# Maturing an antibody Fv against a muconate isomerase, mutation by mutation

The surface to be covered is mostly helical, with a short loop at one edge. An acidic patch lies at one end, a mixed stretch of methionine, glutamine and arginine fills the middle, and the loop offers exposed backbone. The target is 5-carboxymethyl-2-hydroxymuconate Delta-isomerase from Gammaproteobacteria, and the binder is an antibody Fv. Structures and binding changes alike are computed here; nobody has measured them.

Target sequence: MPHCIVEYSANLNGQALVDLVHQGALASELFQAQGSDIKVRAIPYSEFKTGSVDISFIHVTMRILSGRNDEQKTMLTQRVLMQLQTLIKVDCSLSVEVVDIDRETYSKVVV

Starting design, VH then VL: VH: EVQLVESGGGLVKPGGSLKLSCAASGFTFSDYWMSWVRQTPEKRLEWVAMIWKGSSSTYYPDSVKGRFTISRDNAKNTLYLQMSSLRSEDTAMYYCARESLIGVFDYWGQGTLVTVSA VL: DIQMTQSPASQSASLGESVTITCLASQTIDAYLAWYQQKPGKSPQLLIYAANRLADGVPSRFSGSGSGTKFSFKISSLQAEDFVSYYCQQAFSRSPTFGGGTKLEIK

Predicted starting complex, target first:
């Protein structure tokens, strides 16, 4: 159900970021305890600008089924953010957002 | 220059009530979750209340639930703790604390002393 | 509630030495752990969050490590101002809890 998209500057380790985002989403307690429904993927960017001094970046979009309140969404984004902070040792712009998936039109199957 | 200044502490008898205040400055108060944390005479730190930045949700440990009420006035940049049915084990220095991340207390006030004694 | 067992309760050391303080959680708290310093007569100050991330302005001689249930806090090259008290705190549950503290004393 949650689809998590990690966009990041190519100097960072994408698989490590995927693992941390999955752990943060699981720690939010919004999803199944095993985390089997949490899908995380990452895409590196080699061209980017982060301000007047270019630092690394990580931006995570947490796409989740609609119906959660602002406290639940904030718990999710902050759990993911704190996991990312355990790895990042350099100056880096870290951001995490939630985008609702329309529950009425969402379709899924596992085969 | 984040500042948190607590007031309202004092001596109170068991069963009594007291209302603490915390004046906040140097940051956008309404953007932050706020907590009260107390330190006992034995130097143990105990979290006692948290309030969501929007004022609608509050959280308490079982030890104070039903006796303590946290509230905030975002227009006045002020956090409150209403304490009732006070017990001797509530004797502590009470700190106002800001949460930049849930459960992470990045700025603390100087504290206000509450003494509950017969 | 998640119990945090902090050890040692007190520790003596000399200037320039290193010390390590340990916290054990009664259940996994992943990396959701903070460390605080408290000088006498003052409120606690955040040193480390997310188990290993230094708060802004904290000197690099402080470090944290661990995940799950076992966490360590280390001060390298002890300075005179470091001989104060330290606390760990879990931020995993909605009911944060603190370790019992460690008082660091100069030999």
């Amino acid at each position: 159900m949650p689809h998590c998209i990690v966009e990041y500057s190519a100097n960072l380790n994408g698989q490590a970021l995927v693992d941390l985002v999955h752990q943060g989403a699981l720690a939010s307690e919004l999803f199944q305890a095993q985390g089997s429904d949490i899908k995380v993927r990452a895409i590196p960017y080699s061209e980017f600008k982060t301000g007047s001094v270019d630092i690394s970046f990580i931006h995570v979009t947490m796409r989740i089924l609609s119906g959660r309140n602002d406290e639940q969404k904030t718990m999710l984004t902050q759990r993911v953010l704190m996991q990312l902070q355990t790895l990042i040792k350099v100056d880096c712009s870290l951001s995490v957002e939630v985008v609702d998936i329309d529950r009425e039109t969402y379709s899924k199957v596992v085969v | 220059e984040v500042q948190l200044v607590e007031s309202g502490g004092g001596l109170v008898k068991p069963g009594g009530s007291l209302k603490l205040s915390c004046a906040a400055s140097g940051f956008t108060f309404s953007d932050y979750w706020m907590s009260w944390v107390r330190q006992t005479p034995e130097k143990r730190l105990e979290w006692v209340a948290m309030i969501w930045k929007g004022s609608s949700s509050t959280y308490y440990p079982d030890s104070v639930k039903g006796r303590f009420t946290i509230s905030r006035d975002n227009a006045k940049n002020t956090l409150y703790l209403q304490m009732s049915s006070l017990r001797s084990e509530d004797t502590a220095m009470y700190y106002c604390a800001r949460e930049s991340l849930i459960g992470v207390f990045d700025y603390w006030g100087q504290g206000t002393l509450v003494t509950v004694s017969a | 509630d998640i119990q945090m067992t902090q050890s040692p309760a007190s520790q003596s050391a000399s200037l320039g030495e290193s010390v390590t303080i340990t916290c054990l959680a009664s259940q996994t708290i992943d990396a959701y752990l903070a460390w605080y310093q408290q000088k006498p007569g003052k409120s606690p100050q955040l040193l480390i969050y997310a188990a290993n991330r230094l708060a802004d302005g904290v000197p690099s001689r402080f470090s944290g490590s661990g995940s799950g249930t076992k966490f360590s806090f280390k001060i390298s090259s002890l300075q005179a101002e470091d001989f104060v008290s330290y606390y760990c705190q879990q931020a995993f549950s909605r009911s944060p809890t603190f370790g019992g503290g460690t008082k660091l004393e100069i030999k």

Residues are numbered sequentially along each chain.

In the starting model, VH faces the acidic end. W52 lies against target D70 and E71, while S57 and Y59 hydrogen-bond to E71. L101, I102 and V104 of CDR-H3 cover the middle, around target T74, M75, Q78 and M82. VL takes the rest: Y32 sits over target A27, R79, M82 and Q83, Y49 meets Q85, and N52 and R53 reach the loop backbone at T86 and I88. Each round mutates the incumbent, which is the starting design at first.

## Round 1: VL N52L, A91W and S93G

N52, in CDR-L2, hydrogen-bonds through its side chain to the backbone of target T86 and rests against that residue. In CDR-L3, A91 makes a backbone hydrogen bond to target R79, and S93 only grazes R79. The triple mutant is predicted to bind much more weakly, so the incumbent stays. The model finds no trustworthy placement for it. One likely contributor is L52, whose hydrocarbon side chain cannot replace the hydrogen bond to T86.

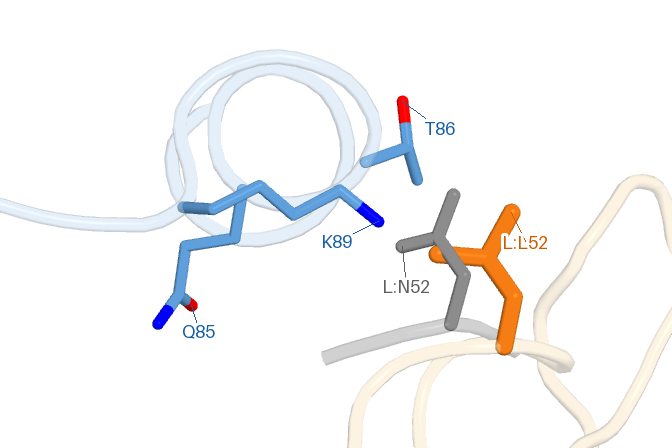
VL N52L near target Q85, T86 and K89, with the old side chain in gray, the new one in orange and the target in blue. In every panel, a dashed line is a polar contact in that particular model; the text counts only contacts that most of the models share.

## Round 2: VH I102D, VL A31V and N52M

I102 in CDR-H3 nestles against target T74, M75 and Q78, and its backbone bonds to Q78. A31 in CDR-L1 lightly meets Q83 and T86, and N52 has the T86 contacts described above. Together these mutations are predicted to be very harmful, and the incumbent is kept. The binding pose is again unreliable. D102 probably hurts by bringing a charge to a spot where a greasy side chain met M75.

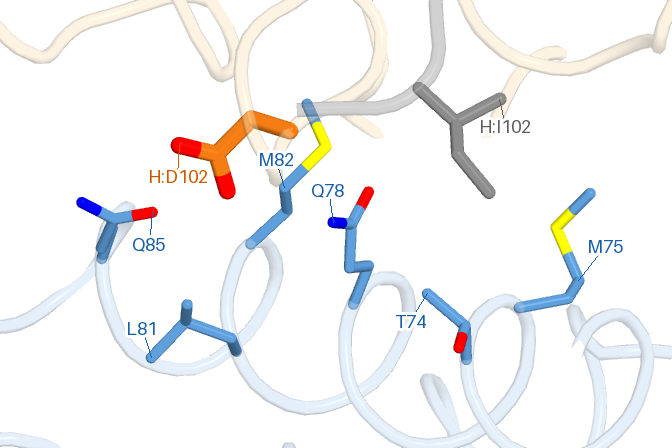
VH I102D laid onto the earlier pose, near target T74, M75, Q78, L81, M82 and Q85.

## Round 3: VH I102M, VL F92Y and R94N

I102 keeps its role from the previous round. F92 in CDR-L3 hydrogen-bonds to target R79 through its backbone, and R94 forms a salt bridge with E71 while lying against M75. This variant, too, is predicted to bind much more weakly and is dropped. With no dependable pose, its contacts cannot show which mutation matters most. N94 does give up the positive charge that paired with E71, a plausible part of the loss.

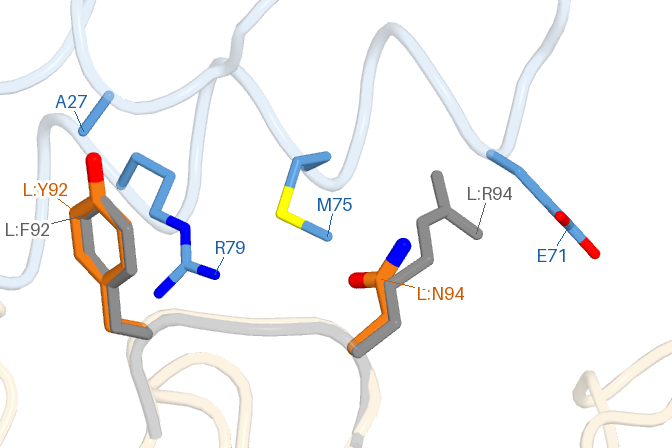
VL R94N and F92Y laid onto the earlier pose, near target A27, E71, M75 and R79.

## Round 4: VH L101V, VL Y49T and R53L

L101 in CDR-H3 covers target M82. Y49, a framework residue, hydrogen-bonds to Q85 and lies against it, and the R53 side chain bonds to the backbone of I88. A large loss is predicted, and the incumbent survives. The modelled complex is not well defined. Valine is smaller than leucine, so V101 may cover less of M82, though the other two mutations could weigh as much.

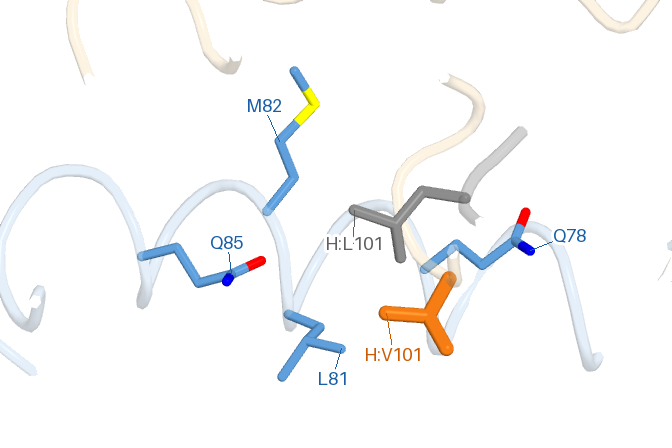
VH L101V near target Q78, L81, M82 and Q85.

## Round 5: VL A31V, Y32D and F92Y

Y32 is the busiest VL residue: its ring covers target A27, R79, M82 and Q83, and it hydrogen-bonds to Q83 and to the backbone of R79. A31 and F92 have the modest roles already described. The trio is predicted to be very harmful and goes no further. No believable pose emerges. Losing the broad ring of Y32 is the likeliest cost, since aspartate is too small to cover the same four residues.

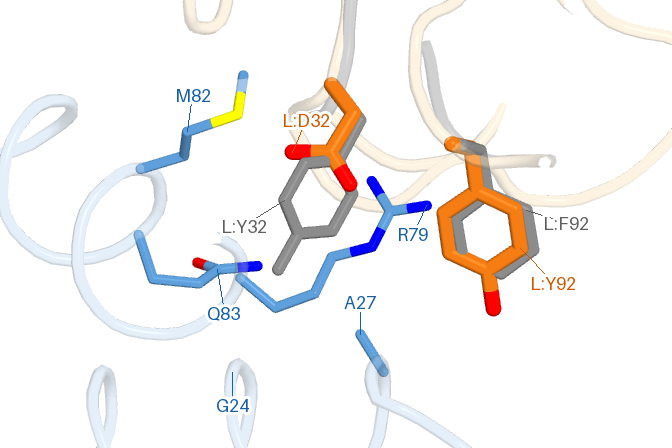
VL Y32D and F92Y laid onto the earlier pose, near target G24, A27, R79, M82 and Q83.

## Round 6: VH S100K, VL R53Y and R94K

S100 in CDR-H3 just touches target Q78. R53 holds the backbone of I88, and R94 holds E71 and M75. This combination is predicted to bind far more tightly and becomes the new incumbent, carrying all three mutations. K100 still only skims Q78, and K94 has no lasting contact, so the salt bridge to E71 is gone. Y53 now lies against Q85 and K89. Its aromatic surface may account for part of the gain, but the three changes are not separated.

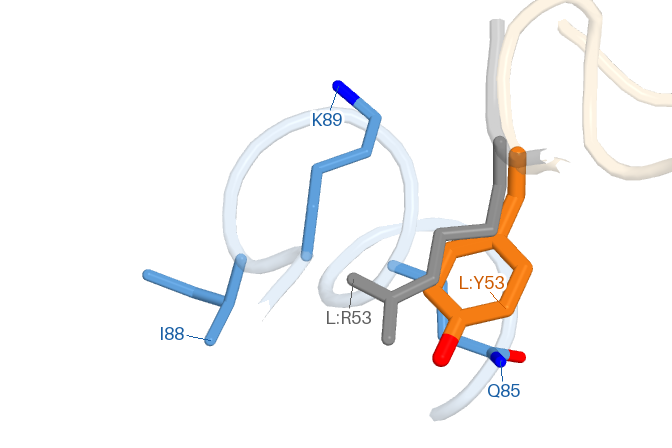
VL R53Y near target Q85, I88 and K89.

## Round 7: VH S57G, VL Y32R and Y53D

S57 in CDR-H2 hydrogen-bonds to target E71, Y32 keeps its broad contacts, and the recently introduced Y53 covers Q85 and K89. The variant is predicted to be very harmful, leaving the incumbent in place. Its pose cannot be trusted. R32 would put a positive charge close to target R79, where like charges should repel, and this probably adds to the loss of the ring.

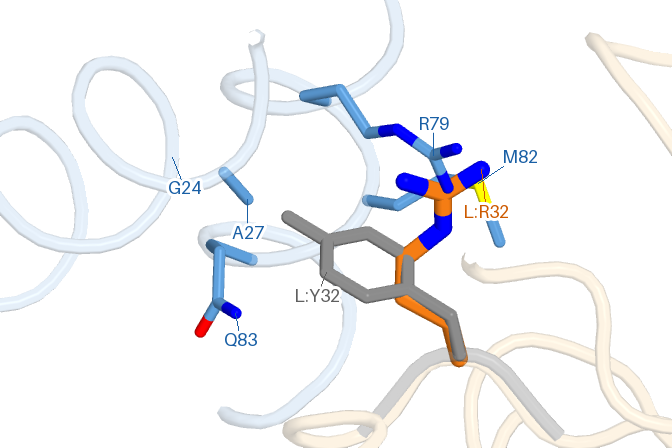
VL Y32R laid onto the earlier pose, near target G24, A27, R79, M82 and Q83.

## Round 8: VH L101F, VL D30M and A50S

L101 now rests against both Q78 and M82 of the target. D30 in CDR-L1 has faint contact with A27 and Q83, and A50 in CDR-L2 sits against M82. The set is predicted to be helpful, by a clear margin, and all three mutations join the incumbent. F101 extends to L81, M30 covers Q23 and A27, and S50 hydrogen-bonds to the backbone of M82, while I102 loses its contact with the Q78 side. Larger nonpolar side chains at 101 and 30 plausibly bury more surface.

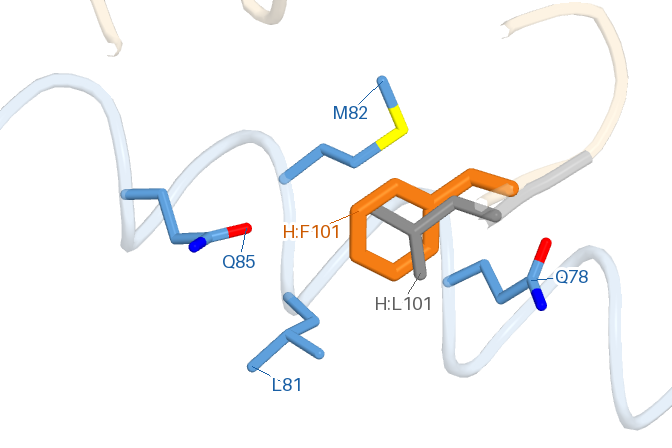
VH L101F near target Q78, L81, M82 and Q85.

## Round 9: VH S57D, Y59F and F101Y

S57 and Y59 both hydrogen-bond to target E71, and Y59 also lies against it. F101 covers Q78, L81 and M82. The variant is predicted to bind more weakly, though the drop is smaller than in most failed rounds, and the incumbent holds. Y101 keeps the old contacts and adds a hydrogen bond to Q85. At the acidic end, however, F59 loses its bond and D57 sits close to E71; repulsion between the two acids is a likely cause.

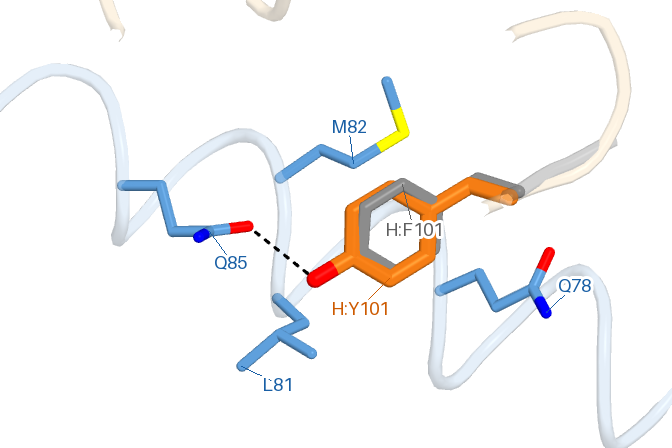
VH F101Y near target Q78, L81, M82 and Q85.

## Round 10: VH W33H and W52R, VL Y53F

W33 in CDR-H1 lightly meets target T74. W52 now spans D70, E71 and T74, and Y53 covers Q85 and K89. The trio is predicted to be very harmful and is set aside, with no reliable pose to inspect. R52 could in principle attract the two acids, so charge seems a poor substitute here for the wide aromatic face of tryptophan.

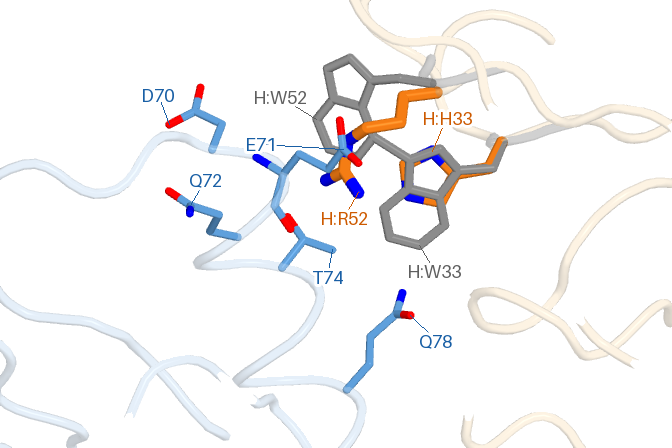
VH W52R and W33H laid onto the earlier pose, near target D70, E71, Q72, T74 and Q78.

## Round 11: VH I102F, VL S50A and Y53R

I102 rests against target M75 and bonds to Q78 through its backbone. S50 bonds to the backbone of M82, and Y53 has its usual partners. The trio is predicted to be harmless, with binding about level, so the incumbent is retained. F102 repeats both I102 contacts. A50 loses the M82 bond, but R53 gains bonds to the backbone of I88 and K89, and V104 moves against M82. These gains and losses may roughly cancel.

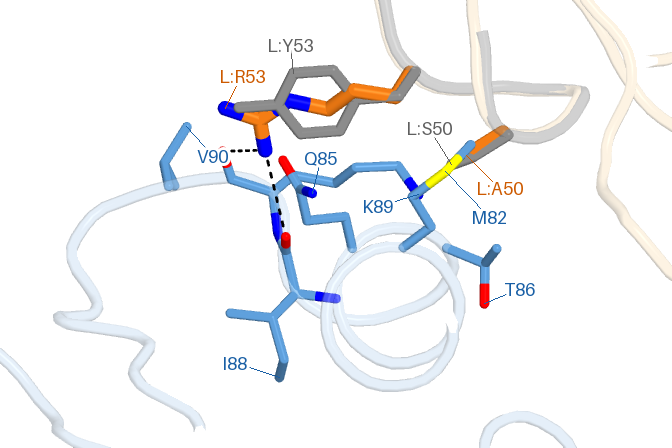
VL Y53R and S50A near target M82, Q85, T86, I88, K89 and V90.

## Round 12: VH W52Q, VL Y53E and F92Y

The old residues are familiar: W52 over D70, E71 and T74, Y53 over Q85 and K89, and F92 bonded by its backbone to R79. The variant is predicted to bind much more weakly and is rejected. Once more the complex cannot be placed with confidence. Q52 is polar and has no ring, so it probably cannot cover the acidic end as tryptophan does.

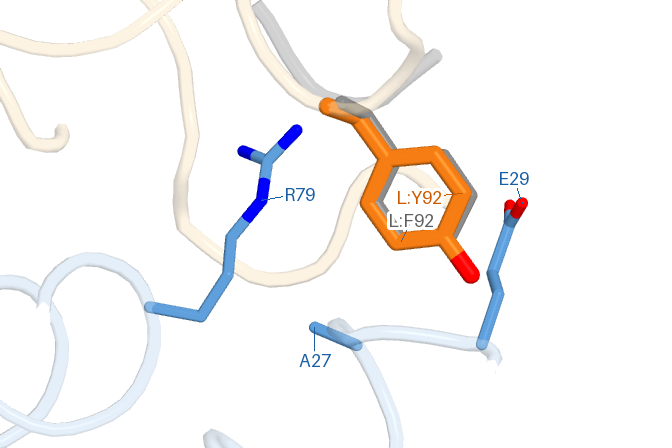
VL F92Y laid onto the earlier pose, near target A27, E29 and R79.

## Round 13: VL Y49I, S50G and F92W

Y49 hydrogen-bonds to target Q85, S50 to the backbone of M82, and F92 to R79 through its own backbone. A large loss is predicted, and the incumbent remains. This time the contacts are readable. W92 keeps the R79 bond and adds A27, but I49 and G50 have only slight contact, and N52 loses a bond to K89. The missing polar contacts are a likely reason.

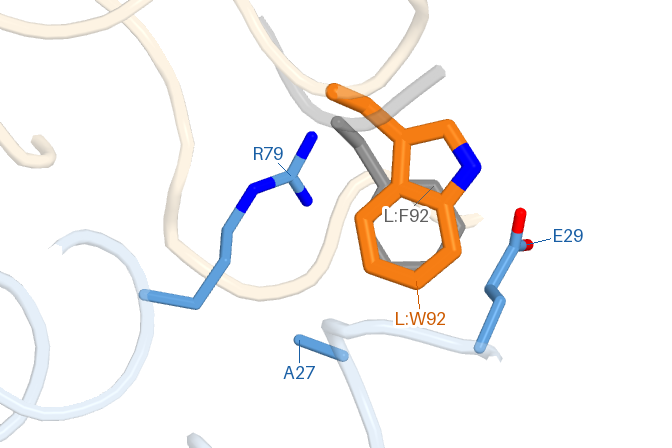
VL F92W near target A27, E29 and R79.

## Round 14: VH F101W and V104L, VL S50T

F101 covers Q78, L81 and M82, V104 brushes M82, and S50 bonds to the M82 backbone. The trio is predicted to be very harmful and is not adopted. W101 nevertheless keeps all three partners, and T50 rests against M82 and T86 in place of its bond. L104 touches nothing steadily. These contacts do not explain so large a drop.

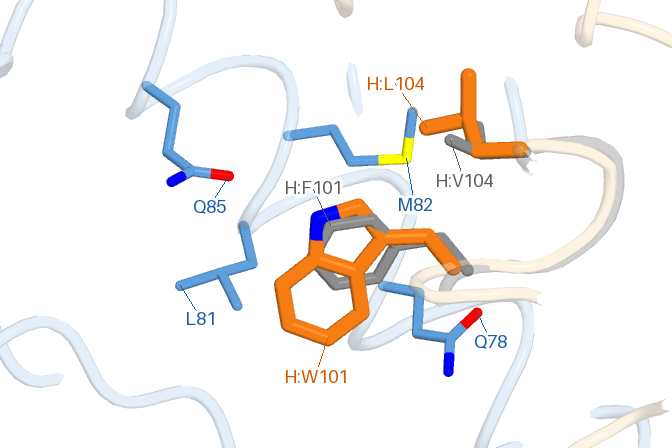
VH F101W and V104L near target Q78, L81, M82 and Q85.

## Round 15: VL N52K, Y53R and A91L

N52 now bonds to K89 as well as to the T86 backbone. Y53 covers Q85 and K89, and A91 bonds to R79 through its backbone. The variant is predicted to bind much more weakly, so the incumbent continues. L91 keeps its bond and gains M82, but K52 retains only a weak touch on T86, and R53 has only light contacts. A lysine beside target K89 probably suffers from like charge.

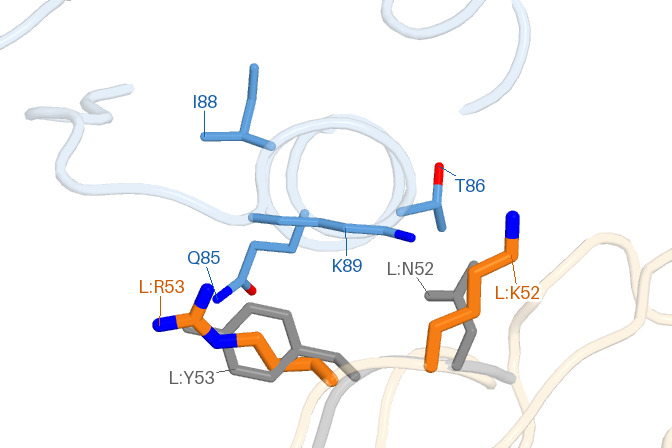
VL Y53R and N52K near target Q85, T86, I88 and K89.

## Round 16: VL Y32F, Y49P and Y53F

All three tyrosines are in contact: Y32 with A27, R79, M82 and Q83, Y49 with Q85, and Y53 with Q85 and K89. The variant is predicted to bind more weakly, by a plain but not extreme margin, and the incumbent stays. F32 and F53 keep their ring contacts, F53 even adding T86. The hydrogen bonds of Y32 and Y49 vanish, which probably matters because the neighboring target groups are polar.

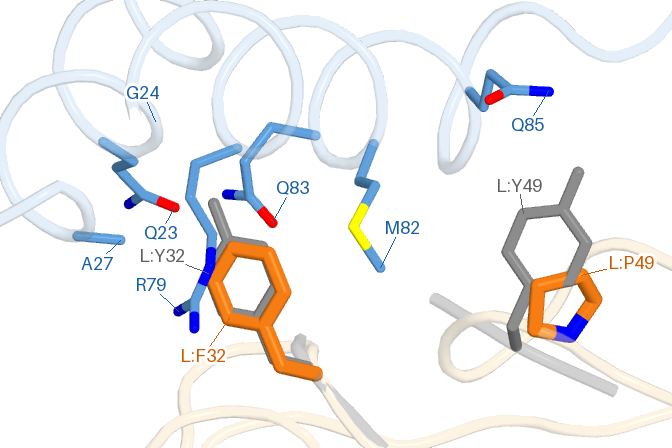
VL Y32F and Y49P near target Q23, G24, A27, R79, M82, Q83 and Q85.

## Round 17: VH W33F and W52Y, VL Y53L

W33 lightly meets T74, W52 covers D70, E71 and T74, and Y53 covers Q85 and K89. This trio is predicted to be very harmful and is discarded, without a dependable pose. Y52 is still aromatic but smaller than tryptophan, so size may matter at this position as well as the ring.

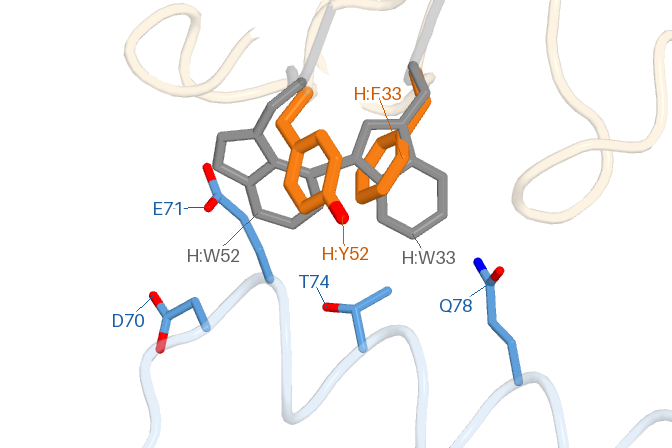
VH W52Y and W33F near target D70, E71, T74 and Q78.

## The final design

The overall best is the incumbent from Round 8, which carries VH S100K and L101F with VL D30M, A50S, R53Y and R94K. It is predicted to bind far more tightly than the starting design.

Final design, VH then VL: VH: EVQLVESGGGLVKPGGSLKLSCAASGFTFSDYWMSWVRQTPEKRLEWVAMIWKGSSSTYYPDSVKGRFTISRDNAKNTLYLQMSSLRSEDTAMYYCAREKFIGVFDYWGQGTLVTVSA VL: DIQMTQSPASQSASLGESVTITCLASQTIMAYLAWYQQKPGKSPQLLIYSANYLADGVPSRFSGSGSGTKFSFKISSLQAEDFVSYYCQQAFSKSPTFGGGTKLEIK

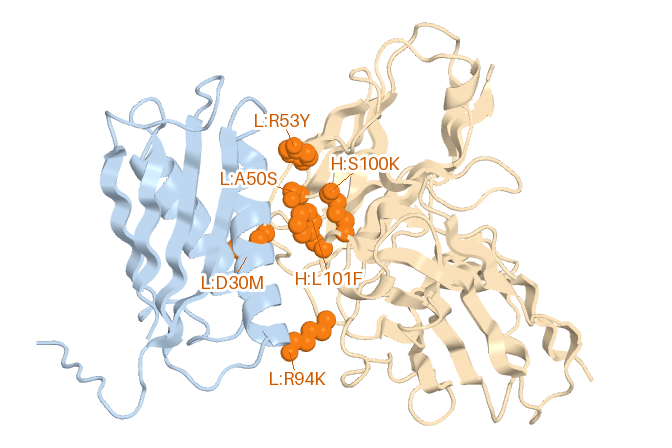
The whole final complex, with the target in pale blue, the binder in pale orange and the side chains that differ from the start as orange spheres.

## What this target wants from a binder

At the acidic end, the predictions favor a large aromatic at VH 52, where tryptophan outlasts arginine, glutamine and tyrosine, each tested alongside other mutations. Small or hydroxyl-bearing partners for target E71, S57 and Y59, also look worth keeping; an acid at 57 is best avoided.

Over the middle, VH 101 favors a sizeable nonpolar side chain. Phenylalanine came with a gain, while the valine, tyrosine and tryptophan sets all lost. VH 102 seems to tolerate isoleucine or phenylalanine, but the sets with aspartate or methionine failed. VL Y32 appears to need both its ring and its hydroxyl, and VL Y49 its hydrogen bond to Q85. VL 50 suits a small residue: serine and alanine both fit, though the glycine and threonine sets did poorly.

At the loop, VL N52 is the clearest polar anchor, with leucine, methionine and lysine all in losing sets. VL 53 favors tyrosine, and arginine was harmless in one set but not in another. The salt bridge from VL 94 to E71 seems dispensable, since the strongest gain came without it. VL F92 and A91 are best left alone, even though their bonds to R79 come from the backbone.

Because mutations always came in threes, each of these lessons is a lead to test singly, not a settled rule.